Side-chain replacements in an antibody Fv directed at arsenate reductase

The target, arsenate reductase from a fungus of the Mortierellaceae: MKPPMITIYHNPRSAVSREALRLLKQASTHQVFRVDLVQNITESPTAAQVTAICGYLGKGVPERGARMLLVPEARMAHTVAQAIEAIQADPTFLKKPLLVNWVQSRAVIADPPYIVKDFVKGVGLKAGNQ

The starting Fv: VH: DVQLQESGPSLVKPSQTLSLTCSVTGDSVTSDAWSWIRKFPGNRLEYMGYVSKSGRTNYNPSLKSRISITRDTSKNQYYLDLNSVTTEDTATYYCANFYNDYWGQGTLVTVSA VL: DIVLTQSPATLSVTPGNSVSLSCRASQSVLNLLHWYQQKSHESPRLLIKYASERLSGIPSRFRGRGRGTRFRLSINSVETEDFGMYFCQQRFDFPRTFGGGTKLEIK

Predicted structure:
């Protein structure tokens, strides 16, 4: 049985993102889940993934998620469609660090980084009772 | 505000490289992403690819390794190179911005011996 | 690639009558569906973006609607300058794709 996986879209040049990654990796040594690290700036979510992330971030209000997903330079995008096009035009418009649990349909911008601790609660723990 | 103008040869022989220039005025070539689109005889439109704001390219898989889109920031131009052309590449070629709301006038390129 | 199927291929209409053009996508494209007009010897002209938003300067007789896989462009009271080709385009997935077009011609 594969452990659950959490994807992090990481910015190595950001202290906030580095701390979020450190906390995520630390949690993965105590809880049974894998870290999917995306740090190549050319590697961005697909249109379908952006759609899903907007729903997750916005807690069912995708337009709220679309505004949360983008850096301030791209805030003119207010809809999911506009967010998709913004990221296609410039992958650096994706706000990082972004954590996604695809199976649980959850996402968060981990700024400040301690949000990682809340995000990982209960992930992978129950199977072995740790 | 933004104006686009295609230039290049109207006739290219099979197996040669088709090379086109798009001159951009009213905006910097580095401030947006820029596209090439072509229209075949019979009114079929094909999106060929774009060069992103950061200089990365994305090409239609139908063109595989035959296509190259580049730009020259000092001339405020971007370019299409299409290698190994055949008569099936005969089309009107358009440059356009990323959102395709600004188009050049188009240039007909005929591939013929 | 996402396939866009436009129907009808040709639509003959007397000026003053209204028409509706169809575009169907092979999978959902949300509202990332855009409509272009192309008259003879001209570049494509963007009419409608995001399925329903008219660009500045486009007459109100042009109306777009739809979401997901089914889209329509309506032209109320067609005028003589409206004759030409109409294309839908999706920008949801790369490569962007166009429909095969609908030719709007005088009856």
């Amino acid at each position: 049985m594969k452990p659950p996986m959490i994807t992090i879209y990481h910015n190595p040049r950001s202290a906030v993102s580095r701390e979020a990654l450190r906390l995520l990796k630390q949690a993965s040594t105590h809880q049974v889940f894998r870290v999917d690290l995306v740090q190549n700036i050319t590697e961005s979510p697909t249109a379908a993934q952006v759609t899903a992330i907007c729903g997750y971030l916005g807690k069912g209000v995708p337009e709220r998620g679309a505004r949360m997903l983008l850096v301030p330079e791209a805030r003119m995008a207010h809809t999911v469609a506009q967010a998709i096009e913004a990221i296609q035009a410039d992958p650096t418009f994706l706000k990082k660090p972004l954590l996604v649990n695809w199976v649980q349909s959850r996402a968060v911008i981990a700024d400040p980084p301690y949000i990682v601790k809340d995000f990982v609660k209960g992930v992978g723990l129950k199977a072995g009772n740790q | 505000d933004v104006q686009l103008q295609e230039s290049g040869p109207s006739l290219v022989k099979p197996s040669q490289t088709l090379s086109l220039t798009c001159s951009v005025t009213g905006d910097s070539v580095t401030s947006d992403a820029w596209s090439w689109i072509r229209k075949f005889p019979g009114n079929r439109l094909e999106y060929m690819g774009y060069v992103s704001k950061s200089g990365r390219t994305n090409y239609n898989p139908s063109l595989k390794s035959r296509i190259s889109i580049t730009r020259d920031t000092s001339k405020n131009q971007y370019y299409l190179d299409l290698n190994s052309v055949t008569t099936e590449d005969t089309a009107t070629y358009y440059c356009a911005n990323f959102y395709n709301d600004y188009w050049g006038q188009g240039t007909l390129v005929t591939v013929s011996a | 690639d996402i396939v866009l199927t436009q129907s009808p291929a040709t639509l003959s209409v007397t000026p003053g009558n209204s028409v509706s053009l169809s575009c169907r996508a092979s999978q959902s494209v949300l509202n990332l569906l855009h409509w272009y007009q192309q008259k003879s010897h001209e570049s494509p002209r963007l009419l409608i973006k995001y399925a329903s938003e008219r660009l500045s300067g486009i007459p109100s007789r042009f109306r777009g609607r739809g979401r997901g896989t089914r889209f329509r462009l309506s032209i109320n009271s067609v005028e003589t300058e409206d004759f030409g080709m109409y294309f839908c385009q999706q920008r949801f997935d790369f490569p962007r794709t166009f429909g095969g077009g609908t030719k709007l011609e005088i009856k």

The site centers on a helical stretch of the target bearing Ala81, Ile84, Glu85, Gln88 and Ala89. Nearby lie helical Ala47 and the loop residues Ile41, Thr42 and Asp90. Antibody residues carry the prefix H: or L: for the heavy or light chain, and target residues carry none. Numbering runs sequentially along each chain and follows no antibody scheme. All structures and effects described here come from computation, not experiment. Each mutant is made from, and compared with, the best design so far, called the template.

The first mutant has threonine in place of H:Tyr50, which hydrogen-bonds to the backbone of Gln88, and glutamate in place of L:Leu32, which rests against Ala81, Ile84 and Glu85. Our calculations indicate that the pair strongly disfavors complex formation, and no reliable binding geometry emerges. Threonine may be too short to reach Gln88, and glutamate would bring negative charge close to Glu85, but the two effects cannot be separated.

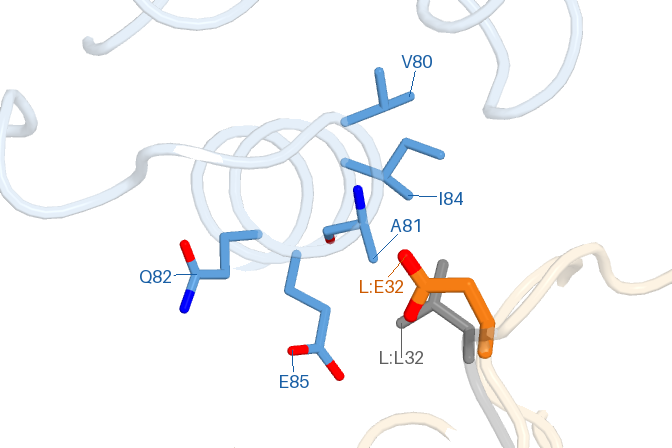
Glutamate in place of L:Leu32, overlaid on the template's pose near Ala81, Ile84 and Glu85, with the old side chain gray, the new one orange and target residues blue. Throughout, dashed lines are the polar contacts of just the one model drawn; only those that persist from model to model count as bonds in the text.

Next comes aspartate in place of L:Phe92, whose ring lies against Ala47 and Ile84 while its backbone hydrogen-bonds to Gln88. The replacement is a large predicted loss for binding. Again the complex cannot be modelled with confidence. A short, charged side chain probably covers this nonpolar patch poorly and is costly to strip of water.

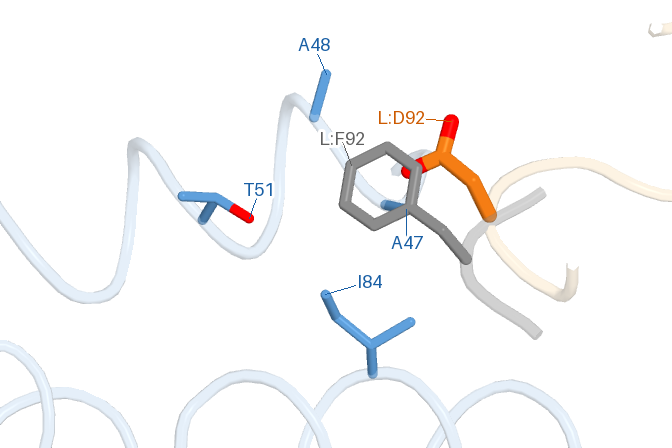
Aspartate in place of L:Phe92, near Ala47, Ala48, Thr51 and Ile84.

Another mutant has tyrosine in place of the same L:Phe92 and leucine in place of L:Phe94, which has no consistent contact with the target. For this pair, the model expects binding to rise. L:Tyr92 keeps the old contacts and adds a hydrogen bond to the backbone of Ala48, while L:Leu94 meets Gln88. Either addition could explain the gain. This mutant becomes the template.

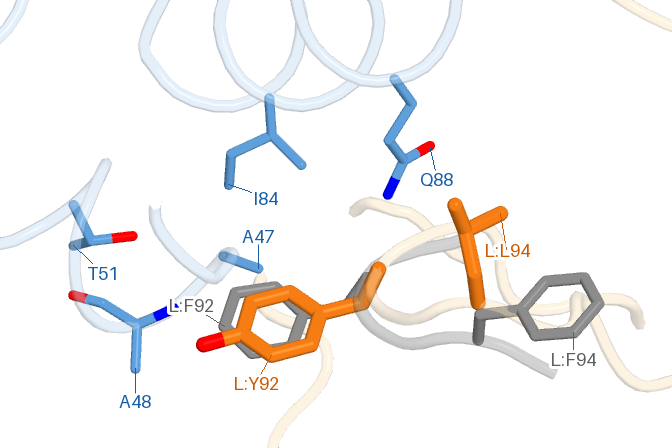
Tyrosine in place of L:Phe92 and leucine in place of L:Phe94, with Ala47, Ala48, Ile84 and Gln88.

Now glycine stands in place of H:Ser54, which grazes Asp90, and threonine in place of L:Leu32, the neighbor of Ala81, Ile84 and Glu85. Under these replacements, computed binding is worse. The glycine loses touch with the target, and the threonine retains only Ala81. A new contact between L:Leu30 and Val80 apparently fails to make up for the shortened side chains.

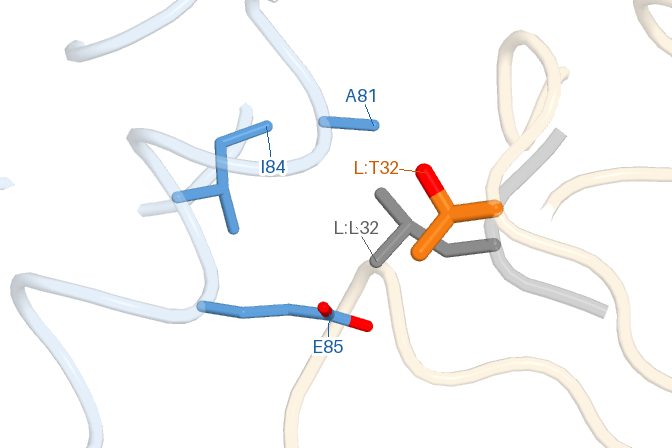
Threonine in place of L:Leu32, beside Ala81, Ile84 and Glu85.

The next mutant has glycine in place of H:Tyr99, which leans on Glu85, and leucine in place of L:Tyr50, which touches Ala81 and Glu85 and hydrogen-bonds to the latter. Given these changes, it is expected to fall short of the template. The glycine makes no steady contact, the leucine only brushes the helix, and the salt bridge from L:Arg91 to Glu85 disappears. The tyrosines may together hold the glutamate in position for that bridge.

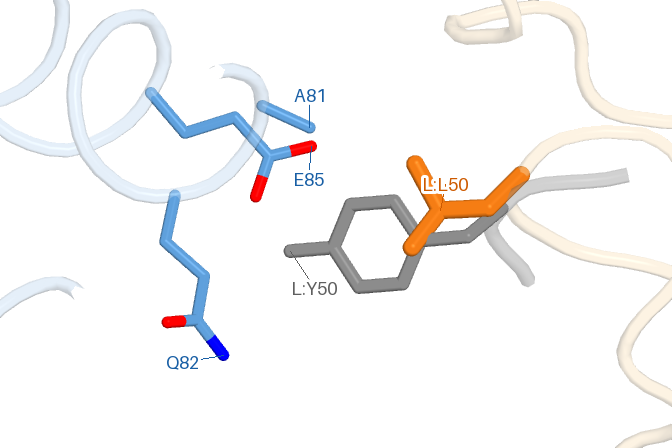
Leucine in place of L:Tyr50, facing Ala81, Gln82 and Glu85.

Consider arginine in place of H:Ala33, which just reaches Ala89, together with tyrosine in place of H:Phe98, which covers Gln88 and Ala89. This mutant is predicted to bind much more loosely. Both new residues touch Ala89, H:Tyr98 hydrogen-bonds to the backbone of Glu85 and Ala89, and L:Arg96 bonds to Gln88. However, position 98 leaves Gln88, and L:Arg91 no longer lies closely against Glu85. Crowding could outweigh the added bonds, though the contacts do not clearly explain so large a loss.

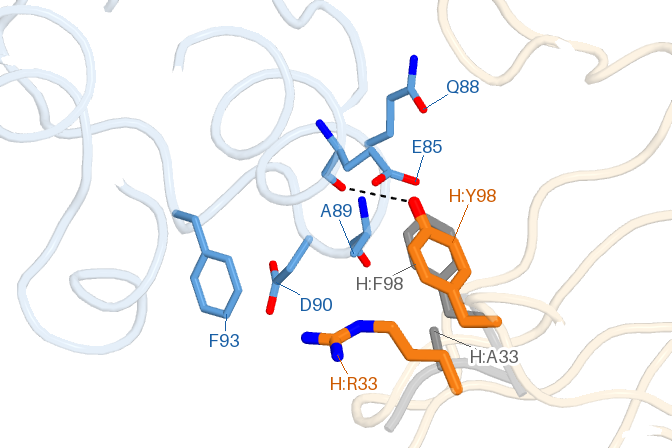
Arginine in place of H:Ala33 and tyrosine in place of H:Phe98, around Glu85, Gln88, Ala89 and Asp90.

Arginine in place of H:Lys53 is next combined with proline in place of L:Asp93. The lysine lightly touches Ala89 and Asp90, and the aspartate Ala47 and Gln88. Our calculations indicate that the combination strongly disfavors association. The arginine reaches Glu73 and Phe93, the proline skims Gln88, and the heavy chain gains contacts at Ala89 and Asp90. Meanwhile H:Tyr50 and H:Phe98 lose their packing with Gln88, as does L:Leu32 with Glu85. Peripheral contacts seem to come at the expense of central ones.

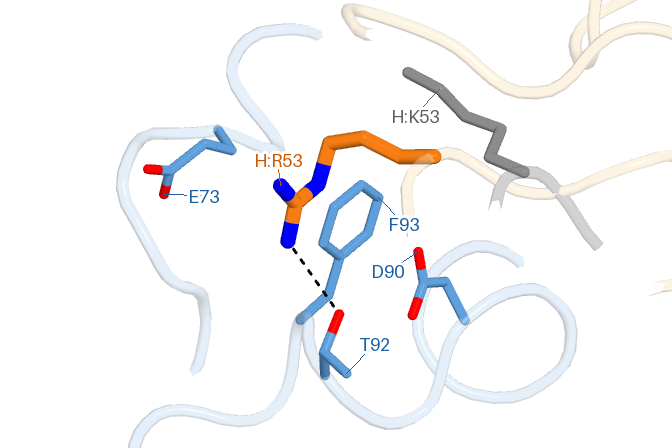
Arginine in place of H:Lys53, with Glu73, Asp90, Thr92 and Phe93.

A single replacement puts phenylalanine in place of H:Arg56, which in this template touches Ile41. It is a predicted gain for binding. The ring spans Ile41, Thr42 and Pro91, while H:Ser52 settles against Asp90 and H:Ser54 hydrogen-bonds to that residue through both backbone and side chain. A rigid, nonpolar group probably suits this largely nonpolar surface and steadies the surrounding CDR-H2 loop. This mutant becomes the template.

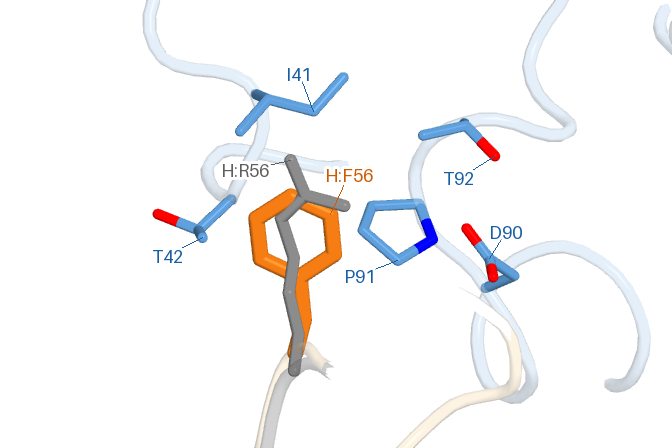
Phenylalanine in place of H:Arg56, near Ile41, Thr42, Asp90 and Pro91.

The following mutant has histidine in place of H:Ser52, now against Asp90, and glutamine in place of L:Tyr50, the partner of Ala81 and Glu85. Here the model expects binding to fall sharply. The histidine moves to Pro91, H:Phe56 loses that proline, and H:Ser54 loses its bonds to Asp90. The glutamine only grazes Gln82 and Glu85. Both chains lose contacts, so either replacement may be responsible.

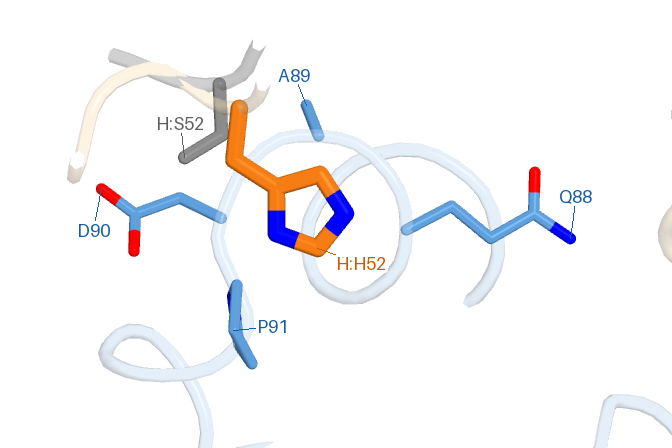
Histidine in place of H:Ser52, near Ala89, Asp90 and Pro91.

Tryptophan in place of L:Leu32 is then paired with leucine in place of L:Tyr50. Both original residues touch Ala81 and Glu85, and L:Leu32 also touches Ile84. Under this pair, predicted binding is far worse, and no dependable pose is found. The indole may be too bulky for the space, while leucine cannot supply the tyrosine's hydrogen bond.

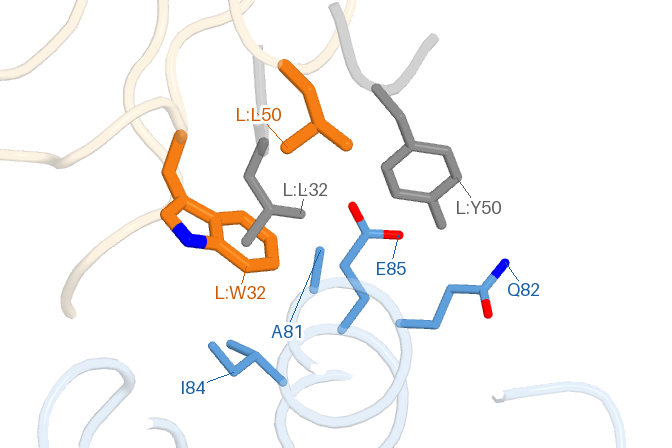
Tryptophan in place of L:Leu32 and leucine in place of L:Tyr50, beside Ala81, Gln82, Ile84 and Glu85.

Phenylalanine in place of L:Leu32 alters the contact with Ala81, Ile84 and Glu85 alone. Given this replacement, the mutant is expected to bind less well than the template. The ring touches the same residues, but packing is lost between L:Tyr50 and Ala81, L:Arg91 and Glu85, and H:Ser52 and Asp90. The larger side chain probably displaces its neighbors. With the earlier mutants, this suggests that leucine has about the size and polarity the position accommodates.

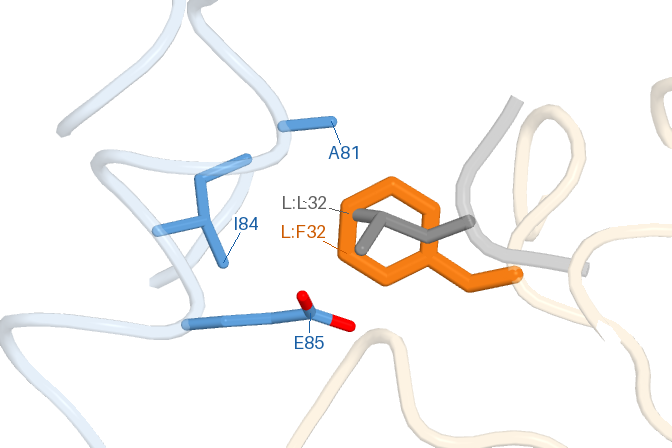
Phenylalanine in place of L:Leu32, with Ala81, Ile84 and Glu85.

Another mutant has only asparagine in place of H:Ser52, the residue adjoining Asp90. It is predicted to bind more loosely. The asparagine shifts to Ala89, the backbone bond from H:Ser54 to Asp90 breaks, H:Phe56 leaves Pro91, and L:Arg91 fits less closely against Glu85. Histidine here accompanied a similar disturbance of CDR-H2, so there seems to be room only for a small residue.

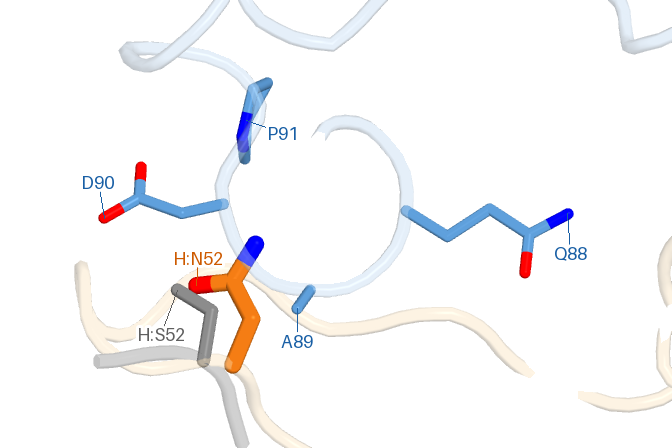
Asparagine in place of H:Ser52, near Gln88, Ala89, Asp90 and Pro91.

Next, glutamate stands in place of H:Tyr50, which both contacts and hydrogen-bonds to Gln88, and serine in place of H:Phe56, which covers Ile41, Thr42 and Pro91. Our calculations indicate that these replacements greatly disfavor complex formation, leaving the pose uncertain. Removing both rings likely strips away much of the heavy chain's contact surface, although neither can be blamed alone.

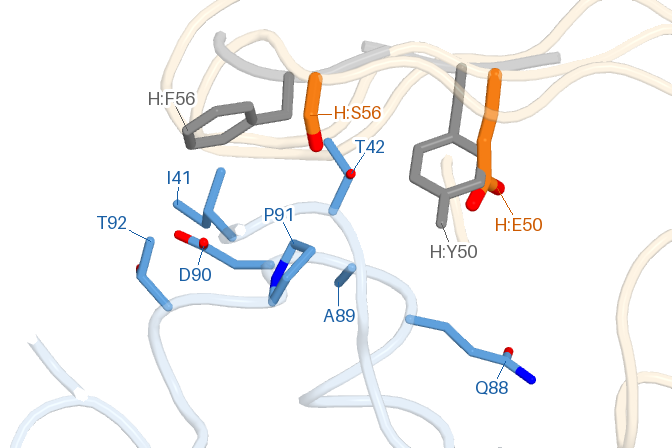
Glutamate in place of H:Tyr50 and serine in place of H:Phe56, with Ile41, Thr42, Gln88 and Pro91.

Arginine in place of L:Tyr92 removes a ring that touches Ala47 and Ile84 and a hydroxyl that bonds to the Ala48 backbone. The replacement is predicted to be roughly binding-neutral, and the template is kept. Arginine retains Ala47 and the main-chain bond to Gln88 but gives up Ile84 and Ala48. Its long aliphatic stem may substitute for the ring in a way that short, acidic aspartate cannot.

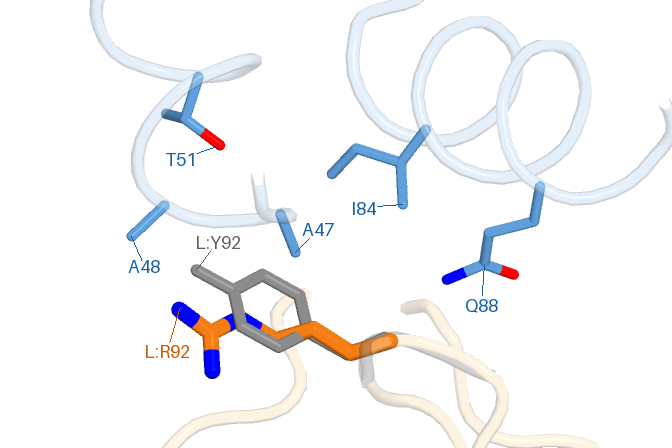
Arginine in place of L:Tyr92, near Ala47, Ala48, Ile84 and Gln88.

Lysine in place of H:Phe56 alters the contact with Ile41, Thr42 and Pro91. For this replacement, the model expects binding to fall. Lysine reaches only Ile41, as the original arginine did. H:Lys53 gains a main-chain bond with Ala89, but the H:Ser52 contact and H:Ser54 backbone bond with Asp90 are lost. This supports the inference that the ring helps seat the whole loop.

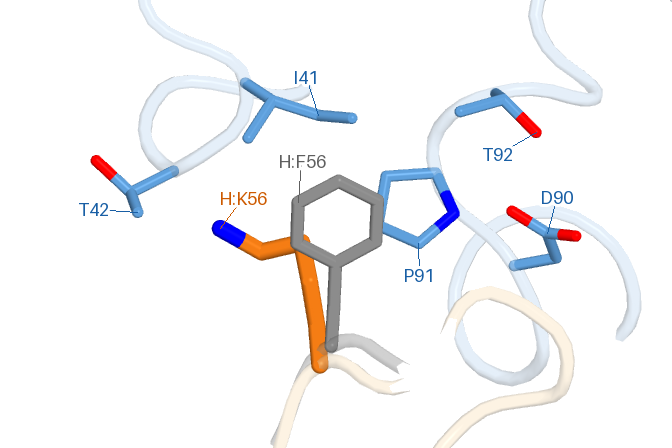
Lysine in place of H:Phe56, with Ile41, Thr42, Asp90 and Pro91.

Isoleucine in place of H:Lys53 changes a residue that only skims Ala89, Asp90 and Phe93. Under this replacement, computed binding is essentially unaffected, and the template stands. The isoleucine lies against Asp90 and Phe93, and its backbone hydrogen-bonds to Ala89 and Asp90. Why these additions bring no benefit is not evident from the contacts.

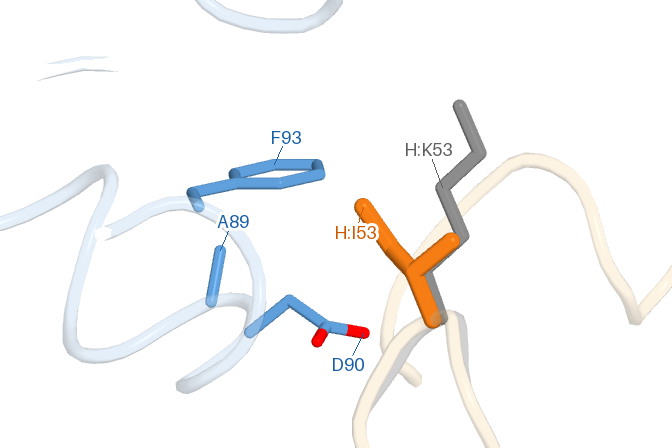
Isoleucine in place of H:Lys53, beside Ala89, Asp90 and Phe93.

Glutamine in place of H:Phe98 removes the ring over Gln88 and Ala89. Given this change, the mutant is expected to fall short of the template. Glutamine keeps Ala89 but loses Gln88, as tyrosine did in the earlier double mutant. Phenylalanine's flat, wholly nonpolar ring may be what allows it to cover both.

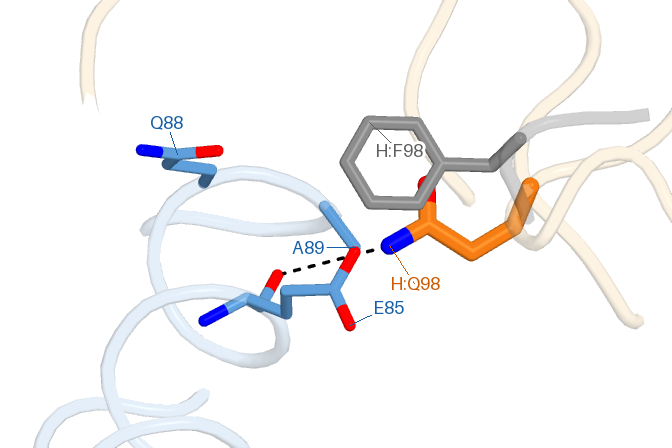
Glutamine in place of H:Phe98, near Glu85, Gln88 and Ala89.

The best design overall has phenylalanine in place of H:Arg56, tyrosine in place of L:Phe92 and leucine in place of L:Phe94. It is predicted to bind far better than the starting Fv, with moderate confidence in the modelled interface.

Its sequence: VH: DVQLQESGPSLVKPSQTLSLTCSVTGDSVTSDAWSWIRKFPGNRLEYMGYVSKSGFTNYNPSLKSRISITRDTSKNQYYLDLNSVTTEDTATYYCANFYNDYWGQGTLVTVSA VL: DIVLTQSPATLSVTPGNSVSLSCRASQSVLNLLHWYQQKSHESPRLLIKYASERLSGIPSRFRGRGRGTRFRLSINSVETEDFGMYFCQQRYDLPRTFGGGTKLEIK

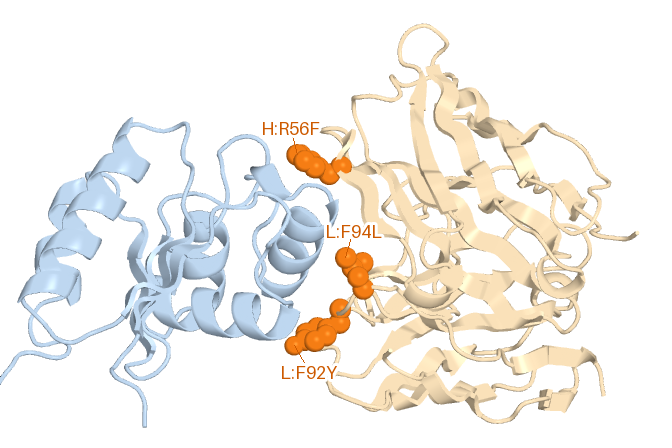
The final complex, with the target pale blue, the Fv pale orange and the side chains that differ from the start as orange spheres.

Against this target, the predictions favor a close fit around Glu85 and Gln88. Glu85 is best surrounded by the salt bridge of L:Arg91 and the rings of L:Tyr50 and H:Tyr99, with a medium-sized aliphatic residue, L:Leu32, extending over Ala81 and Ile84. Gln88 is served by H:Tyr50, H:Phe98, L:Leu94 and the backbone of L:Tyr92. The side chain at L:92 can be aromatic or an arginine, long enough to cover Ala47. On the other flank, the predictions favor a nonpolar ring at H:56 for Ile41, Thr42 and Pro91, and small serines at H:52 and H:54 beside Asp90, while H:53 accepts lysine or isoleucine.

They disfavor aspartate at L:92, added bulk at L:32 or H:52, flexible cations at H:56 and glutamine at H:98. Removing the interface tyrosines also fares poorly, although it is tested only alongside other replacements. Extra contacts alone do not ensure better predicted binding, especially when those at Glu85 and Gln88 are given up in exchange.